Researcher: The target is bacterial thymidylate kinase: MRRGLFITFEGPEGAGKTTVIRAVAEHLRQRGYNVVLTREPGGTPIGDQIRTVLLSPDNNAMHPETELLLFSAARAQHVRERILPALEEGAIVLCDRFADSTLAYQGYGRGLDLPALHAITQFATGGLTPDLTILLDIDPAQGLARRRAASAQGAEWNRIDNDELALHQRVREGYLRLAAENPERWVVVDASAPVDDVIAQVIAAIEEHLKKKA

The starting minibinder is: MSEKTKRLAKYARQTVRAFKDENGEIDFQLFFLILEDPFDAFENPDSEPEEVEVAKAVVKAGFDELDKVYEERQ

Predicted starting complex, target first:
């Protein structure tokens, strides 16, 4: 029995990752694939407890190094408890964020040492690398505006410009750099396009990848 | 508003205030992670109307607090 396929999704908030992942999962299931949907941080009972520590406002004294290690700890559990077993059973795993999020946010965004992040990632994942990474690329200000509009709260968002989202602009640039450094694994999709066009492009990329592995 | 909704809304507001990067800029990574499940409720067509209303309240609390932070900077 062949090992399954590990597909990850990355991108700024408001890029439509959840909608795209759901549509992709439905498409692959209709094709007869076994599909496992998951996300980070979390995805396991232990990882969900770590997510609670990460997101607690009582923990606002958390240093960036601690934050990184907690993300990485949740990932180590997630890989071994959920992702690897699913892949060994031949499933296609669709994962909303993975190790590339740490490089983008903690590395390029927060400025933590990239060689150290690569070493920590290698240890946490045991060397597991996605077969395909979909970057849903959108300007962070546009992504935030989409999230605000979806809440019916969008009328006042135009007060925040791109300069006030500097961390997220560095994250976007980081993602684009990661994709350029490994074009065989990454597919960059313009997520500012209509959602149905984005879904079609992602499905086409996944189908093309599946043909190469056949 | 349920006690769970009030707790989630409180966390969203506190995240805007509590988590900042080294430059004092708001940490939108953690802000959006807290809002992830509310936003999933909006995007899932099978969501119950009550679930969507809870999600609306939580998201509103977060963005209202974000607006307050920016108004205070003026």
């Amino acid at each position: 029995m062949r090992r399954g396929l590990f597909i990850t999704f990355e991108g700024p908030e408001g890029a439509g990752k959840t909608t795209v992942i759901r549509a992709v999962a439905e498409h692959l299931r209709q094709r007869g694939y076994n599909v496992v949907l998951t996300r980070e941080p979390g995805g396991t009972p232990i990882g969900d407890q770590i997510r609670t520590v990460l997101l607690s406002p009582d923990n606002n004294a958390m240093h960036p190094e601690t934050e990184l290690l907690l993300f990485s700890a949740a990932r180590a559990q997630h890989v071994r408890e959920r992702i690897l077993p699913a892949l060994e059973e031949g499933a296609i795993v669709l994962c909303d964020r993975f190790a590339d999020s740490t490089l983008a946010y903690q590395g390029y965004g927060r400025g933590l040492d990239l060689p150290a992040l690569h070493a920590i990632t290698q240890f946490a994942t045991g060397g597991l690398t996605p077969d395909l990474t979909i970057l849903l690329d959108i300007d962070p200000a546009q992504g935030l505006a989409r999230r605000r509009a979806a809440s019916a709260q969008g009328a006042e968002w135009n007060r925040i410009d791109n300069d006030e989202l500097a961390l997220h602009q560095r994250v976007r640039e980081g993602y684009l750099r990661l994709a350029a450094e490994n074009p065989e694994r990454w597919v960059v999709v313009d997520a500012s396009a209509p959602v149905d066009d984005v879904i079609a492009q992602v499905i086409a990329a996944i189908e093309e990848h599946l043909k190469k592995k056949a | 508003m349920s006690e769970k909704t009030k707790r989630l809304a409180k966390y969203a507001r506190q995240t805007v205030r509590a988590f900042k990067d080294e430059n004092g800029e708001i940490d939108f990574q953690l802000f959006f992670l807290i809002l992830e499940d509310p936003f999933d409720a909006f995007e899932n067509p099978d969501s119950e109307p009550e679930e969507v209303e809870v999600a609306k309240a939580v998201v509103k609390a977060g963005f209202d607090e974000l607006d307050k932070v920016y108004e205070e900077r003026q």

Modeller: All structures and binding effects here are computed rather than measured, so they may be mistaken.

Researcher: The first round changes phenylalanine 28 to valine and leucine 33 to alanine, in the binder's second helix. Phe28 rests on target Leu144, Leu165 and His168, while Leu33 meets target Pro41, Arg51, Leu55 and Phe71. How would you describe the impact on binding?

Modeller: Strongly negative, most likely. No reliable bound arrangement emerges. Shrinking both side chains probably removes important hydrophobic contact, though their effects cannot be separated.

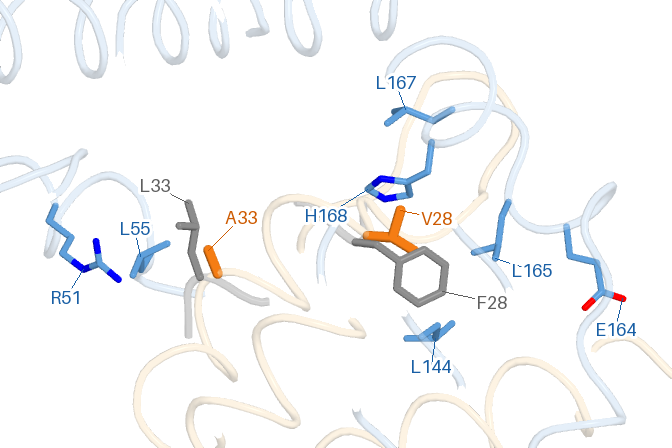
Phenylalanine 28 to valine and leucine 33 to alanine, overlaid on the earlier pose, with old side chains gray, new ones orange and target residues, including Leu55 and His168, blue. Only one of the repeated predictions is pictured each time, with dashes for its possible hydrogen bonds; the text follows the consensus of the predictions, so the two can differ.

Researcher: In the same helix, Glu36 pairs with target Arg39 and Arg51, and Phe39 lies against target Arg147. What is the net effect of glutamate 36 to tryptophan with phenylalanine 39 to leucine?

Modeller: A predicted net loss. The binder cannot be placed with confidence, but giving up those salt bridges is a plausible cost.

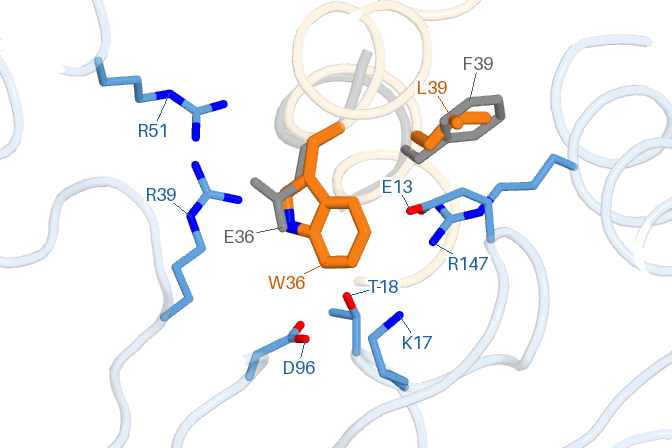
Glutamate 36 to tryptophan and phenylalanine 39 to leucine, near target Arg39, Arg51 and Arg147.

Researcher: Further along, Phe42 touches target Ala150 and Ser151. How would phenylalanine 42 to isoleucine change engagement?

Modeller: It greatly strengthens predicted engagement, giving a new running best. Ile42 keeps only target Ala150, and binder Phe28 gains target Glu164 and Leu167. The smaller side chain may let the helix settle better, though local contacts hardly explain so large a gain.

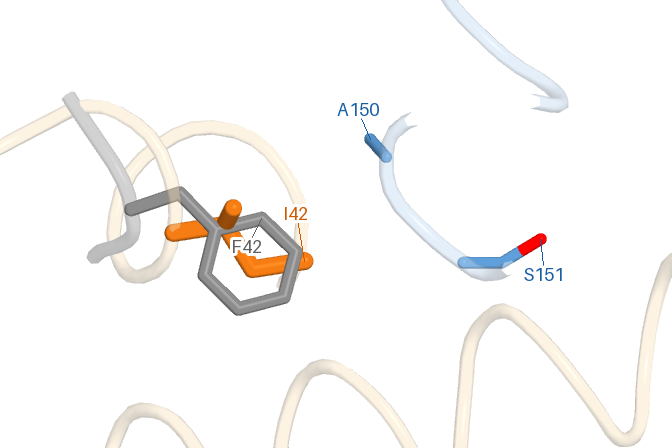
Phenylalanine 42 to isoleucine, beside target Ala150 and Ser151.

Researcher: Phe32, also in the second helix, sits against target Glu13, Leu144 and Arg147. After phenylalanine 32 to glycine, does the design bind more or less avidly?

Modeller: Less avidly, the prediction suggests. Gly32 only grazes target Glu13 and Arg147. Removing the ring probably leaves a gap, and glycine may loosen the helix.

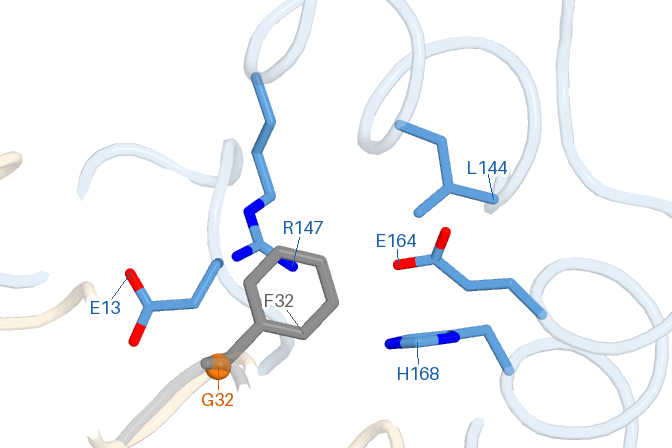
Phenylalanine 32 to glycine, among target Glu13, Leu144 and Arg147.

Researcher: Nearby Gln29 touches target Phe71 and Tyr105 and hydrogen-bonds to Gln106. Which way does binding move with glutamine 29 to tyrosine plus phenylalanine 32 to lysine?

Modeller: Sharply downward, as modelled. Tyr29 keeps those neighbours but loses the hydrogen bond. Lys32 leaves target Leu144 and approaches target Arg97, whose positive charge may repel it. Either mutation could be responsible.

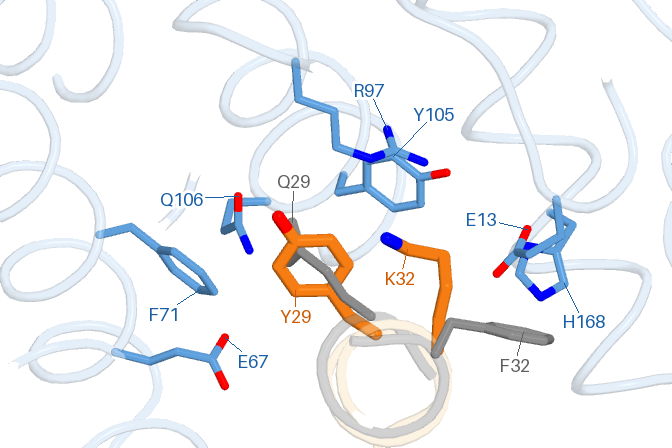
Glutamine 29 to tyrosine and phenylalanine 32 to lysine, near target Arg97, Tyr105 and Gln106.

Researcher: Glu43, ending the second helix, hydrogen-bonds to target Thr19 and forms a salt bridge with target Arg147. What is the impact of glutamate 43 to arginine?

Modeller: Very negative, by prediction. Arg43 hydrogen-bonds to target Thr18 and Thr19, but puts a positive charge beside Arg147. Turning attraction into repulsion probably outweighs those bonds.

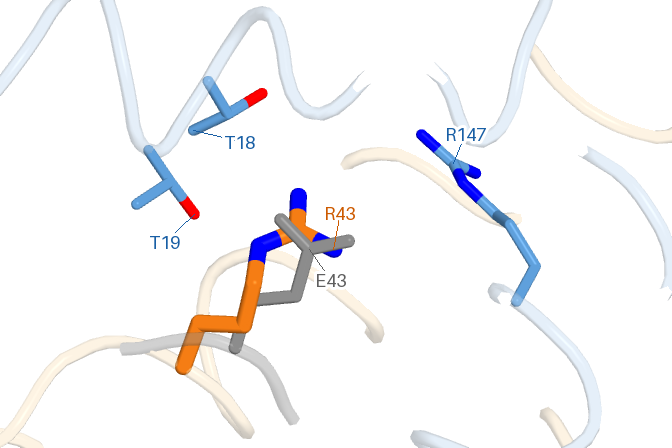
Glutamate 43 to arginine, beside target Thr18, Thr19 and Arg147.

Researcher: Binder loop residue Asp27 pairs with target Arg110 and lies near target Glu67. What is the net effect of aspartate 27 to proline with leucine 33 to glutamate, at the target's Pro41, Leu55 and Phe71 patch?

Modeller: A net loss in computed binding. Pro27 makes no lasting contact. Glu33 loses target Phe71 and pairs with target Arg51, while binder Glu36 loses its salt bridges. The new acid may compete with one that was already well placed.

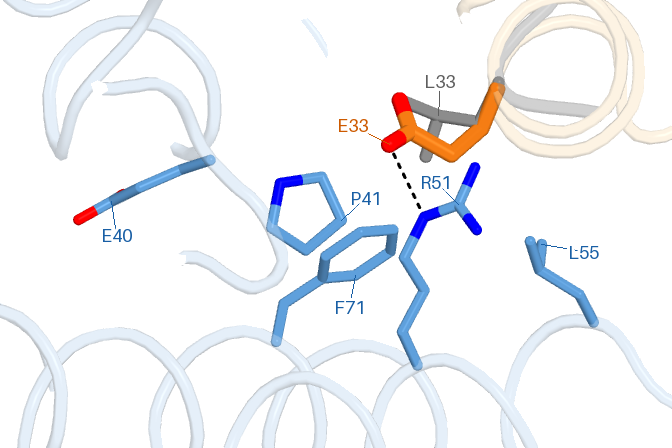
Leucine 33 to glutamate, among target Pro41, Arg51, Leu55 and Phe71.

Researcher: Loop residue Lys20 has no steady partner, and Phe28 lies against target Glu164, Leu167 and His168. How would lysine 20 to valine with phenylalanine 28 to tyrosine change engagement?

Modeller: It strengthens modelled engagement, and both mutations join the running best. Tyr28 keeps the same neighbours, Val20 brushes target Ala61, and binder Ala18 gains a backbone hydrogen bond with that alanine. Better seating near the loop may help, but neither mutation can be credited alone.

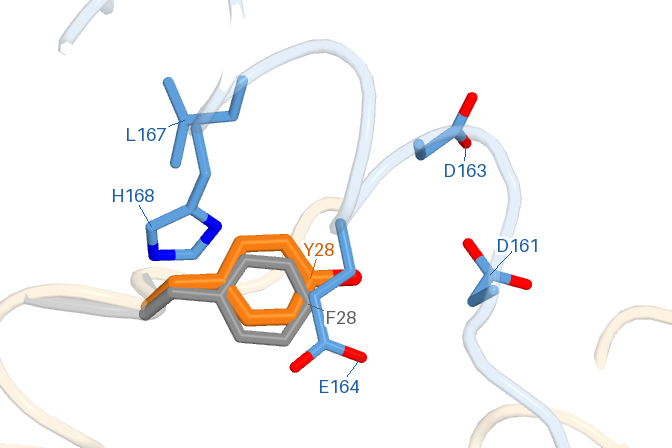
Phenylalanine 28 to tyrosine, beside target Glu164, Leu167 and His168.

Researcher: In the third helix, Phe63 rests on target Arg147 and Arg148, and Asp67 pairs with the latter. Which way does binding move with phenylalanine 63 to leucine and aspartate 67 to isoleucine?

Modeller: Steeply downward, in the prediction. Leu63 meets target Gln153 and Trp157, and Ile67 meets target Glu156 and Trp157. These contacts apparently cannot replace the hold on the arginines.

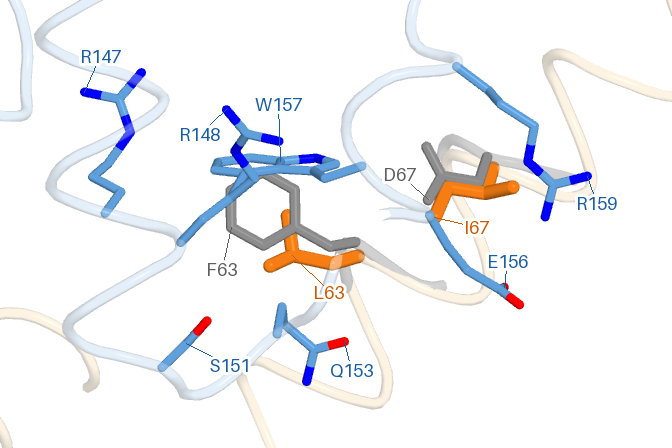
Phenylalanine 63 to leucine and aspartate 67 to isoleucine, near target Arg147, Arg148 and Trp157.

Researcher: Thr15, in the first helix, just reaches target Leu55 and Pro57. After threonine 15 to isoleucine, is binding more or less avid?

Modeller: Less avid, as computed. Ile15 settles against target Pro57, but binder Ala18 loses its backbone bond to target Ala61. The extra bulk may nudge the helix out of place.

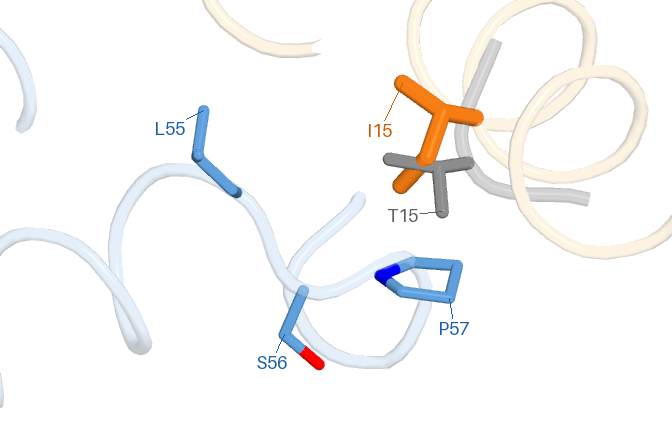
Threonine 15 to isoleucine, beside target Leu55, Ser56 and Pro57.

Researcher: Besides making that backbone bond, Ala18 in the first helix touches target Pro57. Phe32 meets target Glu13, Leu144, Arg147 and His168. Which direction does binding take with alanine 18 to serine and phenylalanine 32 to tyrosine?

Modeller: No clear change is predicted, so the running best stays. Both keep their contacts, with Ser18 adding target Asn60 and Tyr32 hydrogen-bonding to target Glu164. Those gains may merely repay the cost of taking hydroxyl groups out of water.

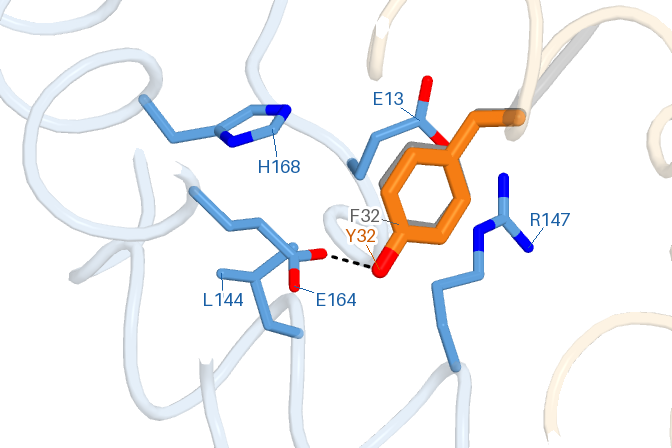
Phenylalanine 32 to tyrosine, among target Leu144, Arg147 and Glu164.

Researcher: Ile34, in the second helix, leans on target Leu55, and Asp67 still pairs with target Arg148. How would you describe the impact of isoleucine 34 to leucine with aspartate 67 to tyrosine?

Modeller: Positive, by prediction, and this becomes the running best. Leu34 only skims target Leu55. Tyr67 lies against target Arg148 and Trp157, hydrogen-bonding to Arg148 and the backbone of Arg159. Reaching the tryptophan while keeping the arginine could explain the gain, although Leu34 may contribute.

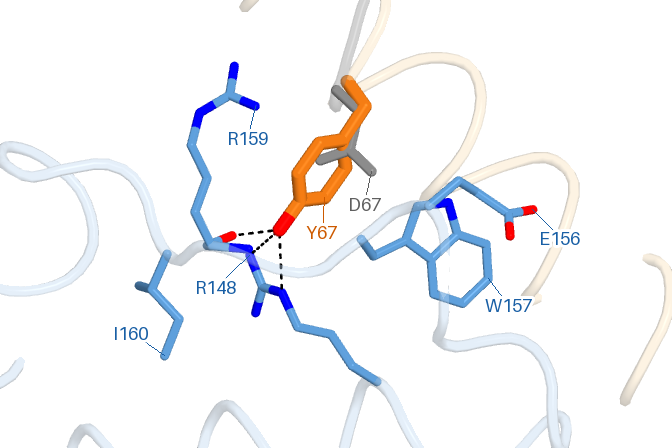
Aspartate 67 to tyrosine, beside target Arg148, Trp157 and Arg159.

Researcher: Leu30, in the second helix, contacts target Leu54 and Glu67. What is the net effect of leucine 30 to valine?

Modeller: A large predicted loss. Val30 touches target Leu55 instead, and the backbone bond to target Ala61 disappears. Valine is shorter and less suited to helices, so it may alter how the binder sits.

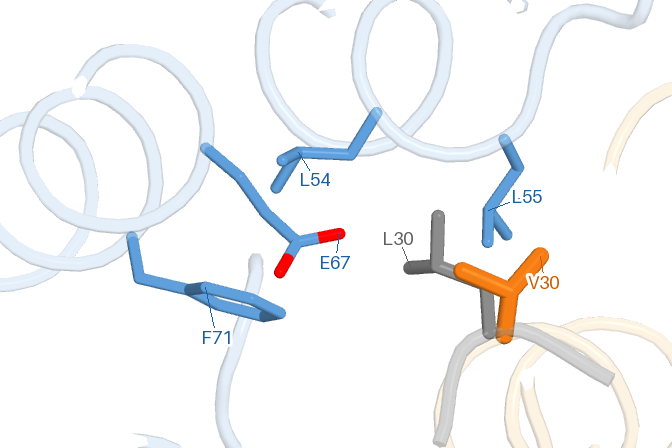
Leucine 30 to valine, near target Leu54, Leu55 and Glu67.

Researcher: Leu33 nestles among target Pro41, Arg51, Leu55 and Phe71, and Phe63 against target Arg147, Arg148 and Trp157. How would leucine 33 to alanine with phenylalanine 63 to tyrosine change engagement?

Modeller: It is expected to weaken engagement. Tyr63 retains the ring's contacts, whereas Ala33 makes only a backbone hydrogen bond to target Arg51. The vacated hydrophobic patch seems the likelier cause, though it is not isolated.

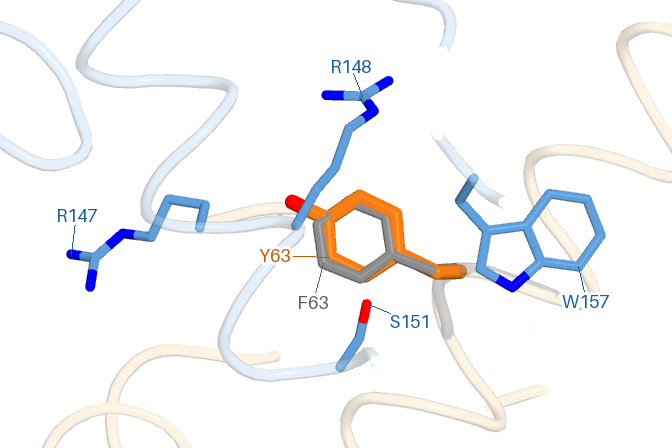
Phenylalanine 63 to tyrosine, beside target Arg147, Arg148 and Trp157.

Researcher: Thr15 now rests on target Pro57, and loop residue Asn44 on target Arg22. After threonine 15 to tryptophan and asparagine 44 to tryptophan, is binding more or less avid?

Modeller: Far less avid, the prediction suggests. One or both rings may be too bulky, but there is no dependable bound structure to show why.

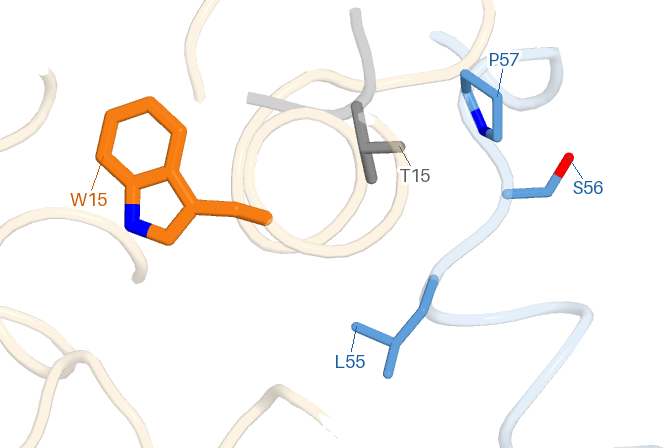
Threonine 15 to tryptophan, overlaid on the earlier pose beside target Leu55, Ser56 and Pro57.

Researcher: Phe39 covers target Arg147 and Ala150, while Glu43 holds target Thr19 and Arg147. Which way does binding move with phenylalanine 39 to arginine and glutamate 43 to valine?

Modeller: Downward, as modelled. Arg39 lies against the similarly charged target Arg147, and Val43 finds no stable partner. This again suggests that the site prefers an acid to a base.

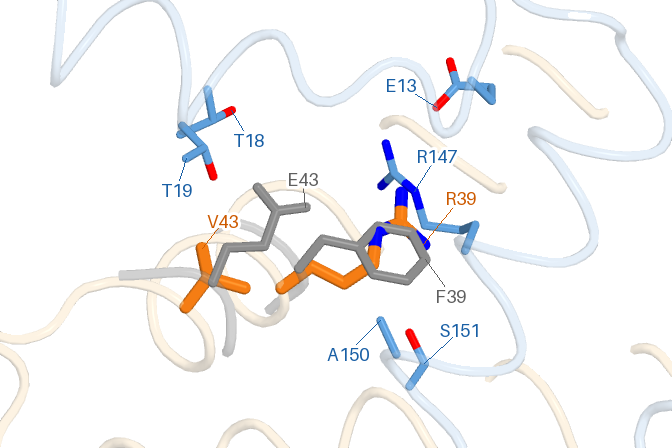
Phenylalanine 39 to arginine and glutamate 43 to valine, near target Thr19, Arg147 and Ala150.

Researcher: Tyr28 hydrogen-bonds to target Asp161 and touches Glu164, Leu167 and His168. Binder Tyr70, in the third helix, touches target Asp161 and hydrogen-bonds to Glu164. What is the impact of tyrosine 28 to glutamine with tyrosine 70 to arginine?

Modeller: Negative, by prediction. Gln28 moves its hydrogen bond to target His168, and Arg70 forms salt bridges with target Asp161 and Glu164. These polar contacts may not make up for the lost aromatic surface.

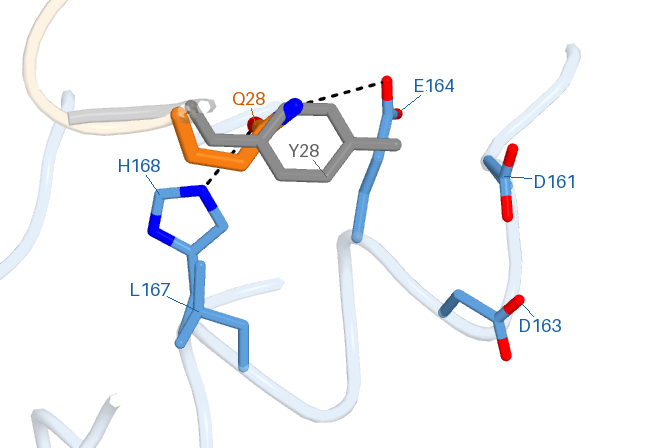
Tyrosine 28 to glutamine, beside target Asp161, Glu164 and His168.

Researcher: Phe63 still meets target Arg147, Arg148 and Trp157. Its neighbour Asp64 hydrogen-bonds to that tryptophan, near target Glu156. What is the net effect of phenylalanine 63 to methionine and aspartate 64 to alanine?

Modeller: A net loss in expected binding. Met63 loses target Arg147, and Ala64 only brushes target Trp157. Any relief from repulsion by Glu156 seems too small to offset the lost packing and hydrogen bond.

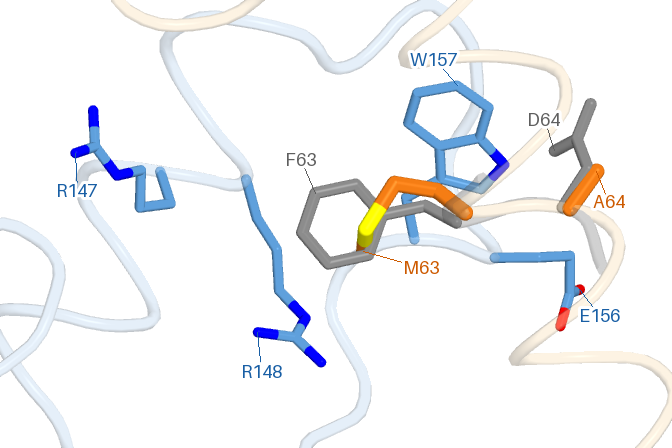
Phenylalanine 63 to methionine and aspartate 64 to alanine, near target Arg147, Glu156 and Trp157.

Researcher: Which design comes out best overall?

Modeller: The one carrying Val20, Tyr28, Leu34, Ile42 and Tyr67, which is predicted to bind far better than the start: MSEKTKRLAKYARQTVRAFVDENGEIDYQLFFLLLEDPFDAIENPDSEPEEVEVAKAVVKAGFDELYKVYEERQ

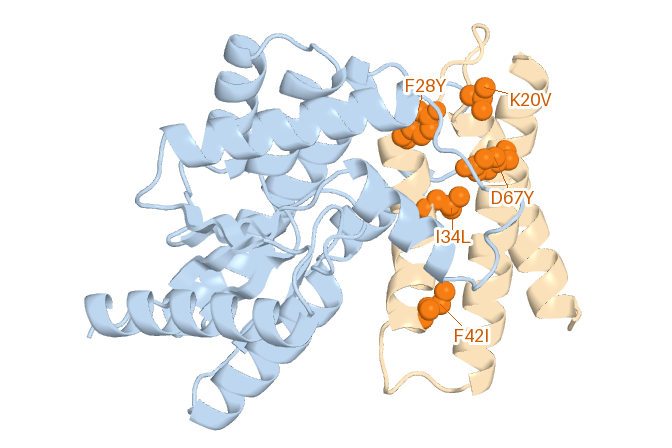
The final complex, with the target pale blue, the binder pale orange and side chains that differ from the start as orange spheres.

Researcher: What does this target want from a binder?

Modeller: The predictions favor a second helix that combines hydrophobic packing with acids facing the target's arginines. On the binder, that means aromatic rings at 28 and 32, leucines at 30 and 33, and isoleucine over phenylalanine at 42. Glu43 suits target Arg147. Gln29, Glu36 and Phe39 also look worth keeping, although that evidence comes from paired mutations.

On the third helix, they favor Phe63 and Tyr67 against target Arg148 and Trp157, with support from binder Asp64 and Tyr70, again judging from pairs. The first helix seems best with a modest side chain such as threonine at 15.

They argue against positive charge near target Arg147 or Arg97, added bulk at binder position 15, and trimming the central hydrophobic side chains. A new hydrogen bond or salt bridge does not by itself improve predicted binding, especially when it costs an existing contact.